Antibody replacements against autoantigen p27

A loop serine, hydrogen-bonded by all three heavy-chain CDRs of the starting antibody Fv, marks this site on an archaeal protein annotated as Sjogren's syndrome/scleroderma autoantigen 1 (autoantigen p27). All structures and binding changes here come from computation, and no experiment has checked them.

Target sequence: MELMRRGATLLSETCPTCGGIMLRYKGVTFCPRCSGFTSVEEVEERLRAPGDLLGDLERMIYDGLREDARALRGAKDAEARSASLRLLKEELEVLEILLRIKDRERSSGK

Starting Fv: VH: QVQLKQSGPGLVQPGGSLSITCTVSGFSLTSYGVHWVRQSPGKGLEWLGVILSGGYTLYNTPFTSRLSINKDNSKSQVFFKMNSLQSNDTAIYYCARDYGEEVGNMLYWGQGTLVTVSA VL: DIQMTQSPVILSVSPGERVSFSCRASQSVLERLHWYQQRTNGSPRLLIKYADELESGIPSRFSGSGSGTDFTLSINSVESEDIADYYCQQSKLLPFTFGAGTKLELK

Predicted complex (target, then binder):
Amino acid sequence: MELMRRGATLLSETCPTCGGIMLRYKGVTFCPRCSGFTSVEEVEERLRAPGDLLGDLERMIYDGLREDARALRGAKDAEARSASLRLLKEELEVLEILLRIKDRERSSGK
Amino acid sequence: QVQLKQSGPGLVQPGGSLSITCTVSGFSLTSYGVHWVRQSPGKGLEWLGVILSGGYTLYNTPFTSRLSINKDNSKSQVFFKMNSLQSNDTAIYYCARDYGEEVGNMLYWGQGTLVTVSA
Amino acid sequence: DIQMTQSPVILSVSPGERVSFSCRASQSVLERLHWYQQRTNGSPRLLIKYADELESGIPSRFSGSGSGTDFTLSINSVESEDIADYYCQQSKLLPFTFGAGTKLELK
């Protein structure tokens, strides 16, 4: 529960491996028992790992898409709807670019 | 249509046990956690614990020794059992479903079960 | 445990008036603060989640604001159906805790 004091959120789903709790911190979902993480600093270090930057960016874009889709559902006039659609379009364009970069990375293989 | 229906009111002797069944419909217990909250004149609304979708339970610390929350997913039932009741346990007891993926707020509530503890 | 302090204990207003409910946490709960309405003989009803997100089906006259330790629920034009008790609840830390409530009544 120290992780919750630092801002991790408890999830309703339990760990598929050990049946324990699942937490989310800054977009990272983990089981404290299986991951071995005991502090938010360890989770933050995982977020900054160079080999996972593209994965982190992809996750952030999907989170933004969920938020903006929710806002679109709540839009009550044409102006609000247009603003939400513009944000979604920009996010999808970034996602497309990101996926193309990741595809080139895999092709390079080095 | 989501519903949580609780078993009826209880009269409990001091030192006795309380059992409440919360029967749910409109959602699966394998997809959502169910909380228990009581409301009394002395302490107001008080969170007692939660059973998570996978069956893991978390209890408010003062109740760990005398509260047990269990469920039967196939019967869509959550079982609340508390032992060693005293007069200050007189309250309305609620079961309530999680809002969604994150545990914290409660969207659908049962009708409440009035529990009276008296000699 | 995080203590939630609501003020005032009772709000008395006329129909159509704007009213605000105050909730203060003993330590930061970030935005993990939720508001419930409870009518006489009813169960709590979720109004606002995460400080400022209106729950589906709740009238738009309800709004929420705040973060950290100080939070406000507002009704911009009170209606007779709004007579109820209002509770804030934090979900940053276990145990989740509620305020003592504010009773809204009409003059």
């Amino acid at each position: 529960m120290e992780l919750m004091r630092r801002g991790a959120t408890l999830l309703s789903e339990t760990c598929p491996t050990c049946g324990g709790i699942m937490l989310r911190y800054k977009g990272v979902t983990f089981c404290p028992r299986c991951s071995g993480f005991t502090s938010v600093e360890e989770v933050e270090e995982r977020l900054r790992a160079p080999g996972d930057l593209l994965g982190d960016l992809e996750r952030m874009i999907y989170d933004g898409l969920r938020e903006d889709a929710r806002a679109l559902r709540g839009a009550k006039d044409a102006e609000a709807r247009s603003a939400s659609l513009r944000l979604l379009k920009e996010e999808l364009e970034v996602l497309e670019i990101l996926l193309r970069i990741k595809d080139r990375e895999r092709s390079s293989g080095k | 249509q989501v519903q949580l229906k609780q078993s009826g009111p209880g009269l409990v002797q001091p030192g006795g046990s309380l059992s409440i069944t919360c029967t749910v419909s409109g959602f699966s217990l394998t997809s959502y956690g169910v909380h228990w909250v009581r409301q009394s004149p002395g302490k107001g609304l008080e969170w007692l614990g939660v059973i998570l979708s996978g069956g893991y339970t978390l209890y408010n610390t003062p109740f760990t020794s005398r509260l047990s929350i269990n469920k039967d997913n196939s019967k869509s039932q959550v079982f609340f059992k508390m032992n060693s009741l005293q007069s200050n346990d007189t309250a309305i007891y609620y079961c309530a479903r999680d809002y969604g993926e994150e545990v914290g707020n409660m969207l659908y509530w049962g009708q409440g079960t009035l529990v009276t503890v008296s000699a | 445990d995080i203590q939630m302090t609501q003020s005032p204990v009772i709000l008395s207003v006329s129909p159509g008036e704007r009213v605000s409910f105050s909730c203060r946490a003993s330590q930061s709960v970030l935005e993990r603060l939720h508001w419930y309405q409870q009518r006489t003989n009813g169960s709590p009803r979720l109004l606002i989640k995460y400080a400022d997100e209106l729950e589906s089906g709740i009238p738009s006259r309800f709004s929420g604001s705040g973060s950290g330790t100080d939070f406000t629920l507002s009704i911009n034009s009170v209606e007779s159906e709004d007579i109820a008790d209002y509770y804030c609840q934090q979900s940053k830390l276990l145990p989740f805790t509620f305020g003592a409530g504010t009773k809204l009544e009409l003059k």

That serine is Ser12. The heavy chain also reaches Thr14, Gly20, Ile21 and Arg24, while the light chain meets the helix bearing Met4 and Arg5. H: and L: mark the antibody chains, each numbered sequentially, and unprefixed residues are the target's. Each mutant is built on and compared with the baseline, the best design so far.

1. What does H:G33A + L:L93Q do? Result: The mutant ranks higher and becomes the baseline. In CDR-H1, alanine only brushes Ser12, where glycine made a backbone hydrogen bond. In CDR-L3, glutamine keeps leucine's contact with Arg5 but leaves Met4. H:Glu101 gains a backbone hydrogen bond to Ser12, H:Asp98 loses its bond there, and L:Lys92 settles against Arg5. Neither replacement can be credited alone.

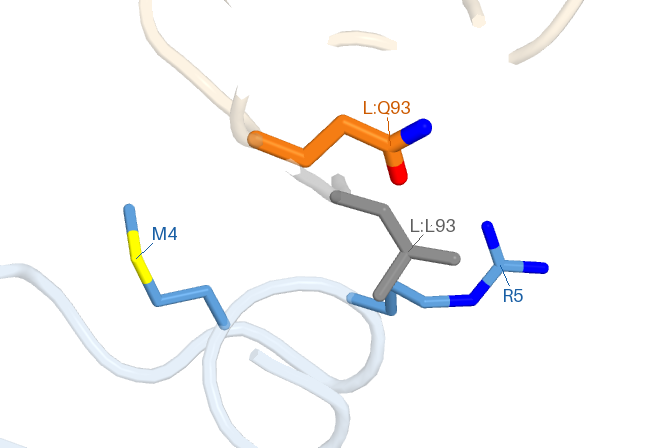
L:L93Q beside Met4 and Arg5, with the old side chain gray, the new one orange and target residues blue. Each close-up shows one of several predicted models, with close polar atoms joined by dashes; the description keeps to bonds found in a majority of the models.

2. How does H:E101D, in CDR-H3, fare? Result: Its rank is essentially unchanged, and the baseline stays. Aspartate keeps glutamate's backbone hydrogen bonds to Ser12 and its salt bridge with Arg24, so the shorter acid apparently still reaches.

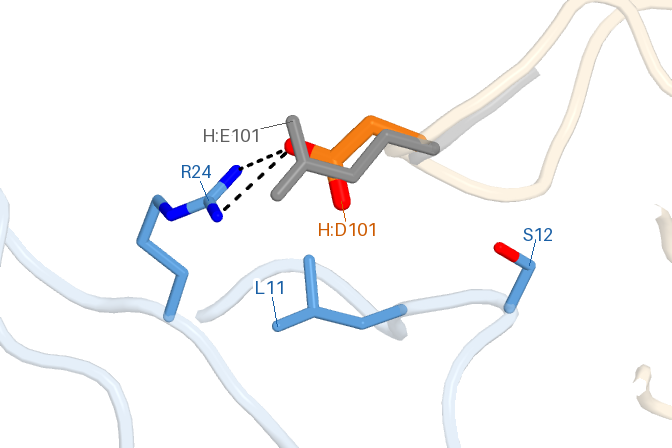
H:E101D with Leu11, Ser12 and Arg24.

3. What follows from H:Y56S in CDR-H2? Result: It is predicted to diminish binding and is dropped. Tyrosine lies against Gly20 and Ile21, whereas serine hydrogen-bonds to the Gly19 backbone. H:Leu58 picks up Ile21, but these gains probably cannot replace the ring's broad cover.

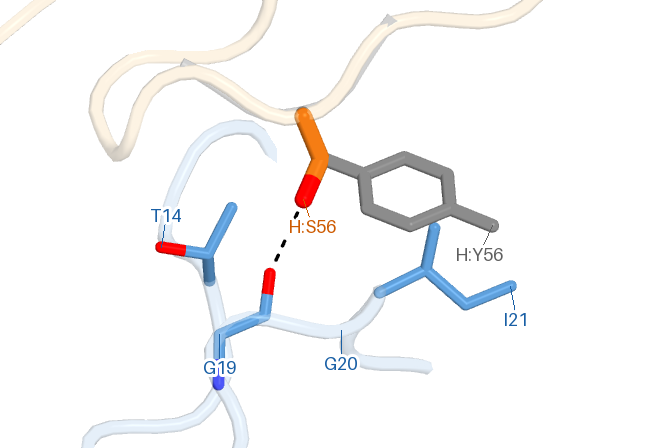
H:Y56S with Thr14, Gly19, Gly20 and Ile21.

4. And H:Y56R at the same position? Result: This mutant ranks level with the baseline, which stands. Arginine merely grazes Thr14, Gly19, Gly20 and Ile21, and H:Leu58 again reaches Ile21. Its length may preserve some cover, though such light contacts hardly explain why it matches tyrosine.

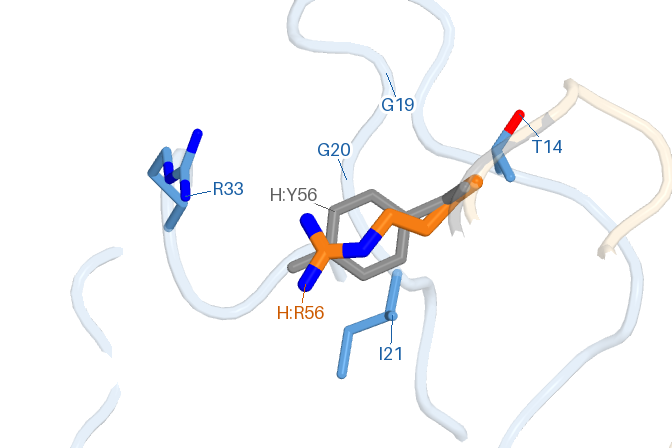
H:Y56R with Thr14, Gly19, Gly20, Ile21 and Arg33.

5. What is the effect of H:G54N in CDR-H2? Result: The mutant ranks far lower and is discarded. Glycine only skims Ser12 and Thr14. Asparagine rests against Thr14 and hydrogen-bonds to it, but H:Leu52 loses touch with Ser12. The loop may need glycine's small size or its unusual backbone freedom.

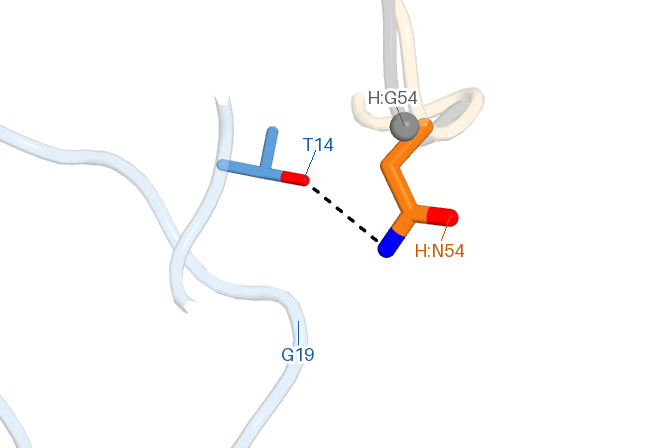
H:G54N with Thr14 and Gly19.

6. Does L:D52Y, in CDR-L2, alter the ranking? Result: Not appreciably, and it is not kept. Neither aspartate nor tyrosine makes lasting contact with the target, which probably explains why so different a side chain matters so little.

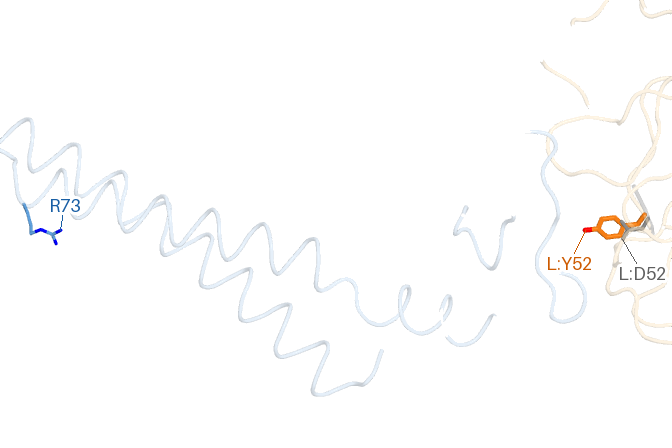
L:D52Y with Arg73.

7. What happens with H:S53T in CDR-H2? Result: Threonine is predicted to boost binding and joins the baseline. It retains serine's hydrogen bonds to the Ser12 backbone and now also nestles against that residue, while the H:Gly54 backbone gains a hydrogen bond to Thr14. The extra methyl group plausibly tightens the fit without sacrificing the hydroxyl.

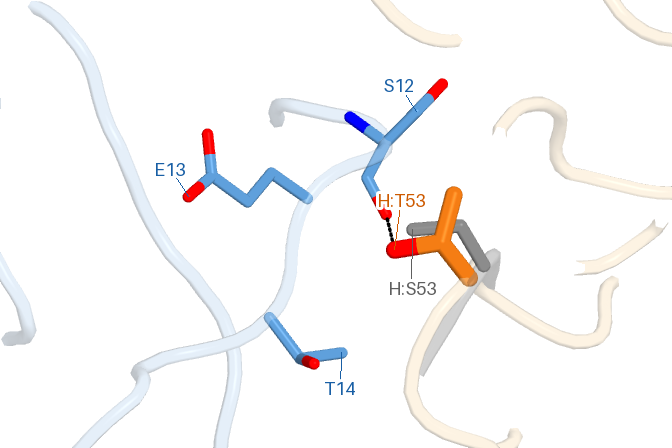
H:S53T with Ser12, Glu13 and Thr14.

8. Where does H:E101D + L:R32K rank? Result: About even, so the baseline holds. Aspartate maintains the links to Ser12 and Arg24, adding a backbone hydrogen bond to Ser12. In CDR-L1, lysine hydrogen-bonds to Thr9, against which arginine was resting. Either long, basic side chain seems acceptable.

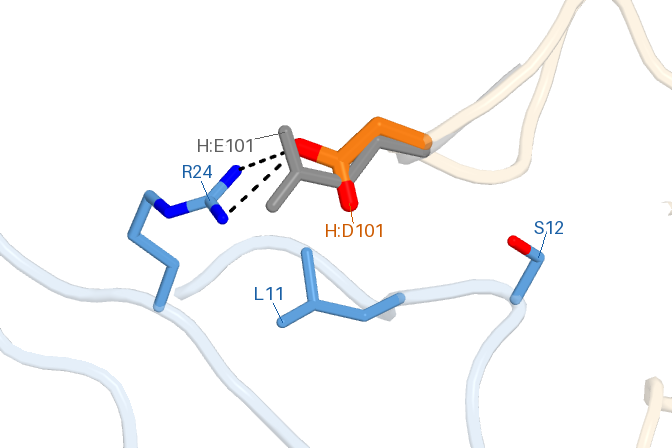
H:E101D with Leu11, Ser12 and Arg24, the old binder overlaid on the new pose.

9. What comes of H:G54D + L:K92R? Result: It ranks much lower and is set aside. In the baseline, H:Gly54 hydrogen-bonds to Thr14, and L:Lys92 in CDR-L3 lies along Arg5 and bonds to its backbone. The mutant cannot be placed reliably on the target, so its contacts are unknown. Mutant 5 casts suspicion on losing glycine, but the arginine may contribute.

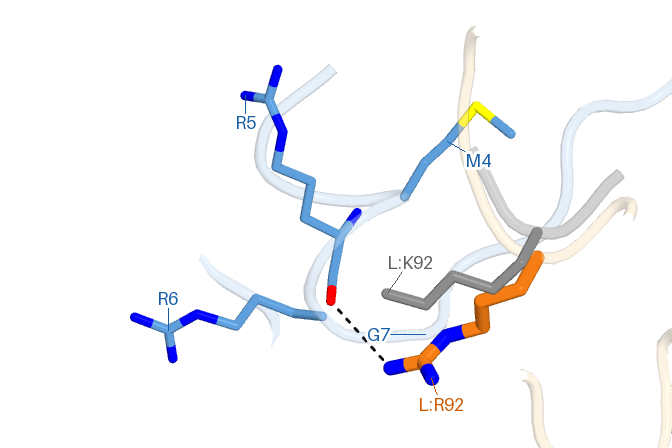
L:K92R with Met4, Arg5, Arg6 and Gly7.

10. How does H:E101D + L:L94Y compare? Result: The pair is predicted to diminish binding sharply and is not adopted. Aspartate still holds Ser12 and Arg24. In CDR-L3, leucine's contacts with Met1 and Met4 give way to tyrosine's with Met4 and Leu10. The antibody repositions, and H:Leu58 loses Leu10. Since H:E101D alone was neutral, crowding by the ring is the likelier cause.

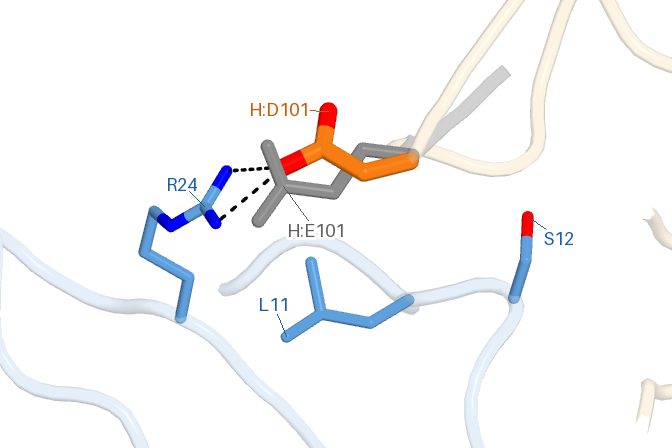
H:E101D with Leu11, Ser12 and Arg24.

11. What does H:Y56N bring? Result: The mutant ranks lower, leaving tyrosine in place. Asparagine touches Thr14 and hydrogen-bonds to the Gly19 backbone, but gives up Gly20 and Ile21, and H:Gly54 loses its bond to Thr14. As with serine, a short polar side chain seems a poor exchange for the ring.

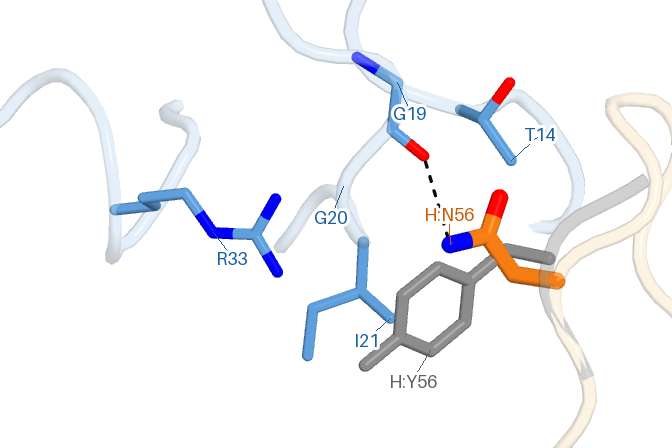
H:Y56N with Thr14, Gly19, Gly20, Ile21 and Arg33.

12. What about H:E101D + L:Q93D? Result: Predicted binding hardly moves, and neither replacement is kept. H:Asp101 preserves the contacts with Ser12 and Arg24. L:Asp93 leans on Arg5 as glutamine does, but forms no salt bridge despite the opposite charges.

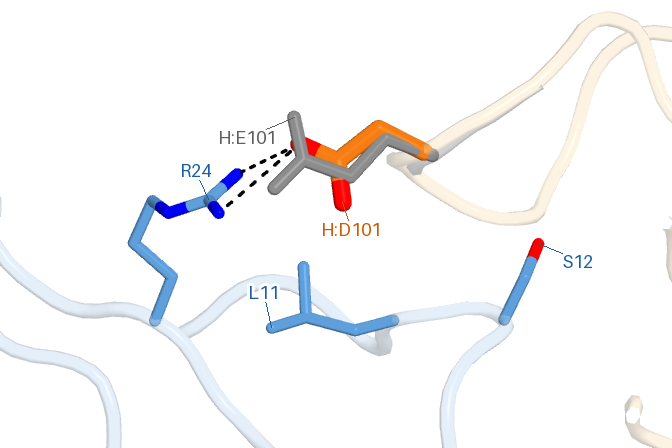
H:E101D with Leu11, Ser12 and Arg24.

13. How does H:A33L + H:L52H + H:L58Y + L:K92Y perform? Result: It roughly ties with the baseline, which is retained. H:Leu33 presses on Ser12 more than alanine does. H:His52 trades Ser12 and Thr14 for Leu10, Ile21 and a hydrogen bond to the Leu11 backbone. H:Tyr58 adds Met4 to Leu10, and L:Tyr92 leaves Arg5 for Gly7. Hydrogen bonds appear from H:Tyr56 to Gly19 and L:Leu94 to Met4, while backbone bonds from H:Thr53 and H:Gly100 to Ser12 and H:Gly54 to Thr14 vanish. Gains and losses may cancel.

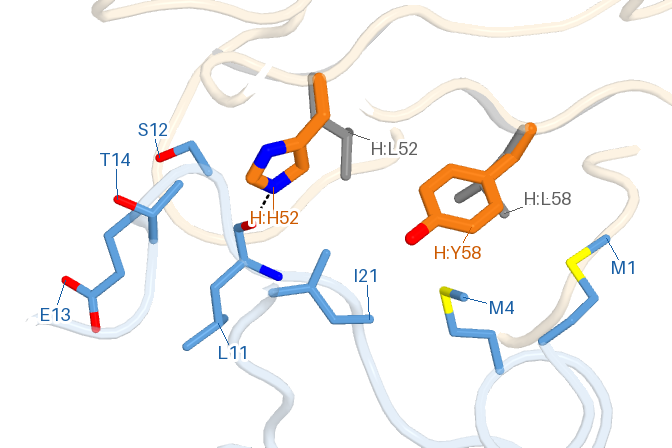
H:L52H + H:L58Y with Met1, Met4, Leu11, Ser12, Thr14 and Ile21, the old binder overlaid on the new pose.

14. What is predicted for H:L58F + H:D98N? Result: A similar rank, so the baseline carries on. Phenylalanine in CDR-H2 extends leucine's Leu10 contact to Met1 and Ile21. Asparagine in CDR-H3 hydrogen-bonds to Ser12, which aspartate only brushes, and L:Arg32 bonds to the Ala8 backbone. The contacts do not reveal why these additions bring no advantage.

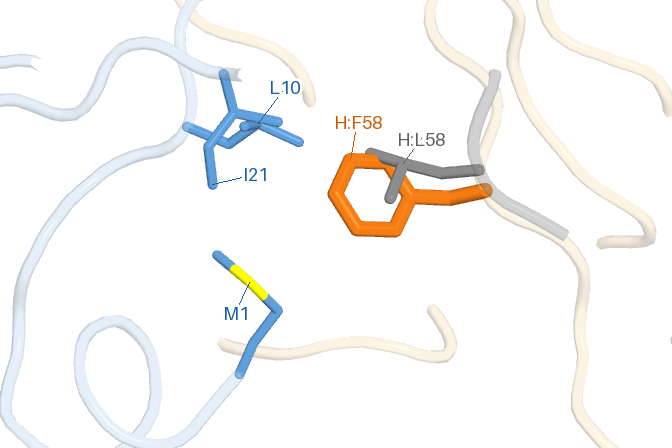
H:L58F with Met1, Leu10 and Ile21.

15. Where does H:Y56R + H:E101D + L:K92I + L:Q93D land? Result: It ranks higher and becomes the baseline. H:Arg56 only skims Thr14, Gly19 and Gly20, with H:Leu58 taking over Ile21. H:Asp101 keeps Arg24 and adds a backbone bond to Ser12, as H:Gly100 loses one. L:Ile92 gives up lysine's hydrogen bond to Arg5 but lies against both Met4 and Arg5, and L:Asp93 now forms a salt bridge with Arg5. H:Ala33 closes on Ser12, and L:Arg32 on Gly7. Removing lysine's positive charge may help the new salt bridge, but no mutant tests L:K92I alone.

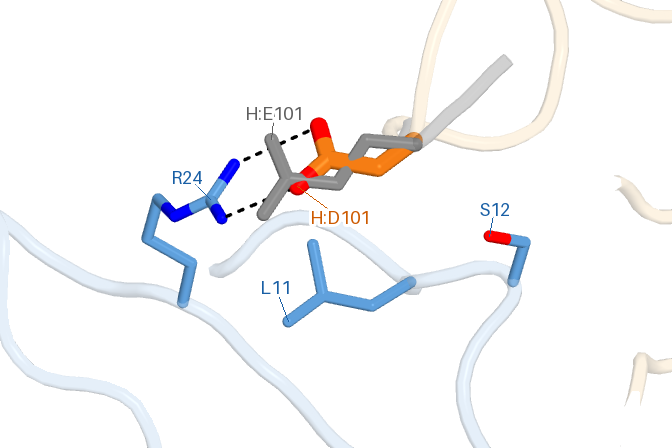
H:E101D with Leu11, Ser12 and Arg24.

Mutant 15 is the best design overall. It ranks far higher than the start, has a confidently modelled interface, and carries H:G33A + H:S53T + H:Y56R + H:E101D + L:K92I + L:L93D.

Final Fv: VH: QVQLKQSGPGLVQPGGSLSITCTVSGFSLTSYAVHWVRQSPGKGLEWLGVILTGGRTLYNTPFTSRLSINKDNSKSQVFFKMNSLQSNDTAIYYCARDYGDEVGNMLYWGQGTLVTVSA VL: DIQMTQSPVILSVSPGERVSFSCRASQSVLERLHWYQQRTNGSPRLLIKYADELESGIPSRFSGSGSGTDFTLSINSVESEDIADYYCQQSIDLPFTFGAGTKLELK

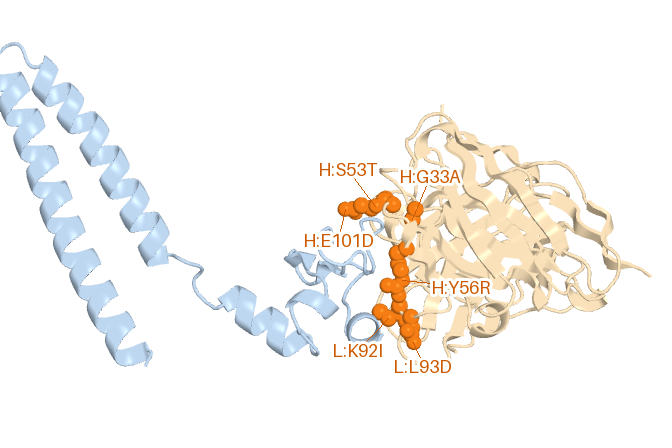
The final complex, with the target pale blue, the antibody pale orange and side chains that differ from the start as orange spheres.

The predictions favor a binder that grips the Leu10 to Thr14 loop through backbone hydrogen bonds from H:Thr53, H:Gly54, H:Asp101 and H:Val103. Threonine at H:53 is the one replacement that helps by itself. Arg24 is met by acids at H:101, where either length serves, and H:102. Nonpolar H:Leu52, H:Leu58 and H:Val103 cover the loop and Ile21, while arginine or lysine at L:32 meets Thr9. At the helix, the favored combination is isoleucine at L:92, aspartate at L:93 facing Arg5, and leucine at L:94.

The predictions argue against replacing H:Gly54 with asparagine or, probably, aspartate, against short polar residues at H:56, where tyrosine or arginine suits, and probably against tyrosine at L:94. Extra contacts alone are no assurance of stronger predicted binding.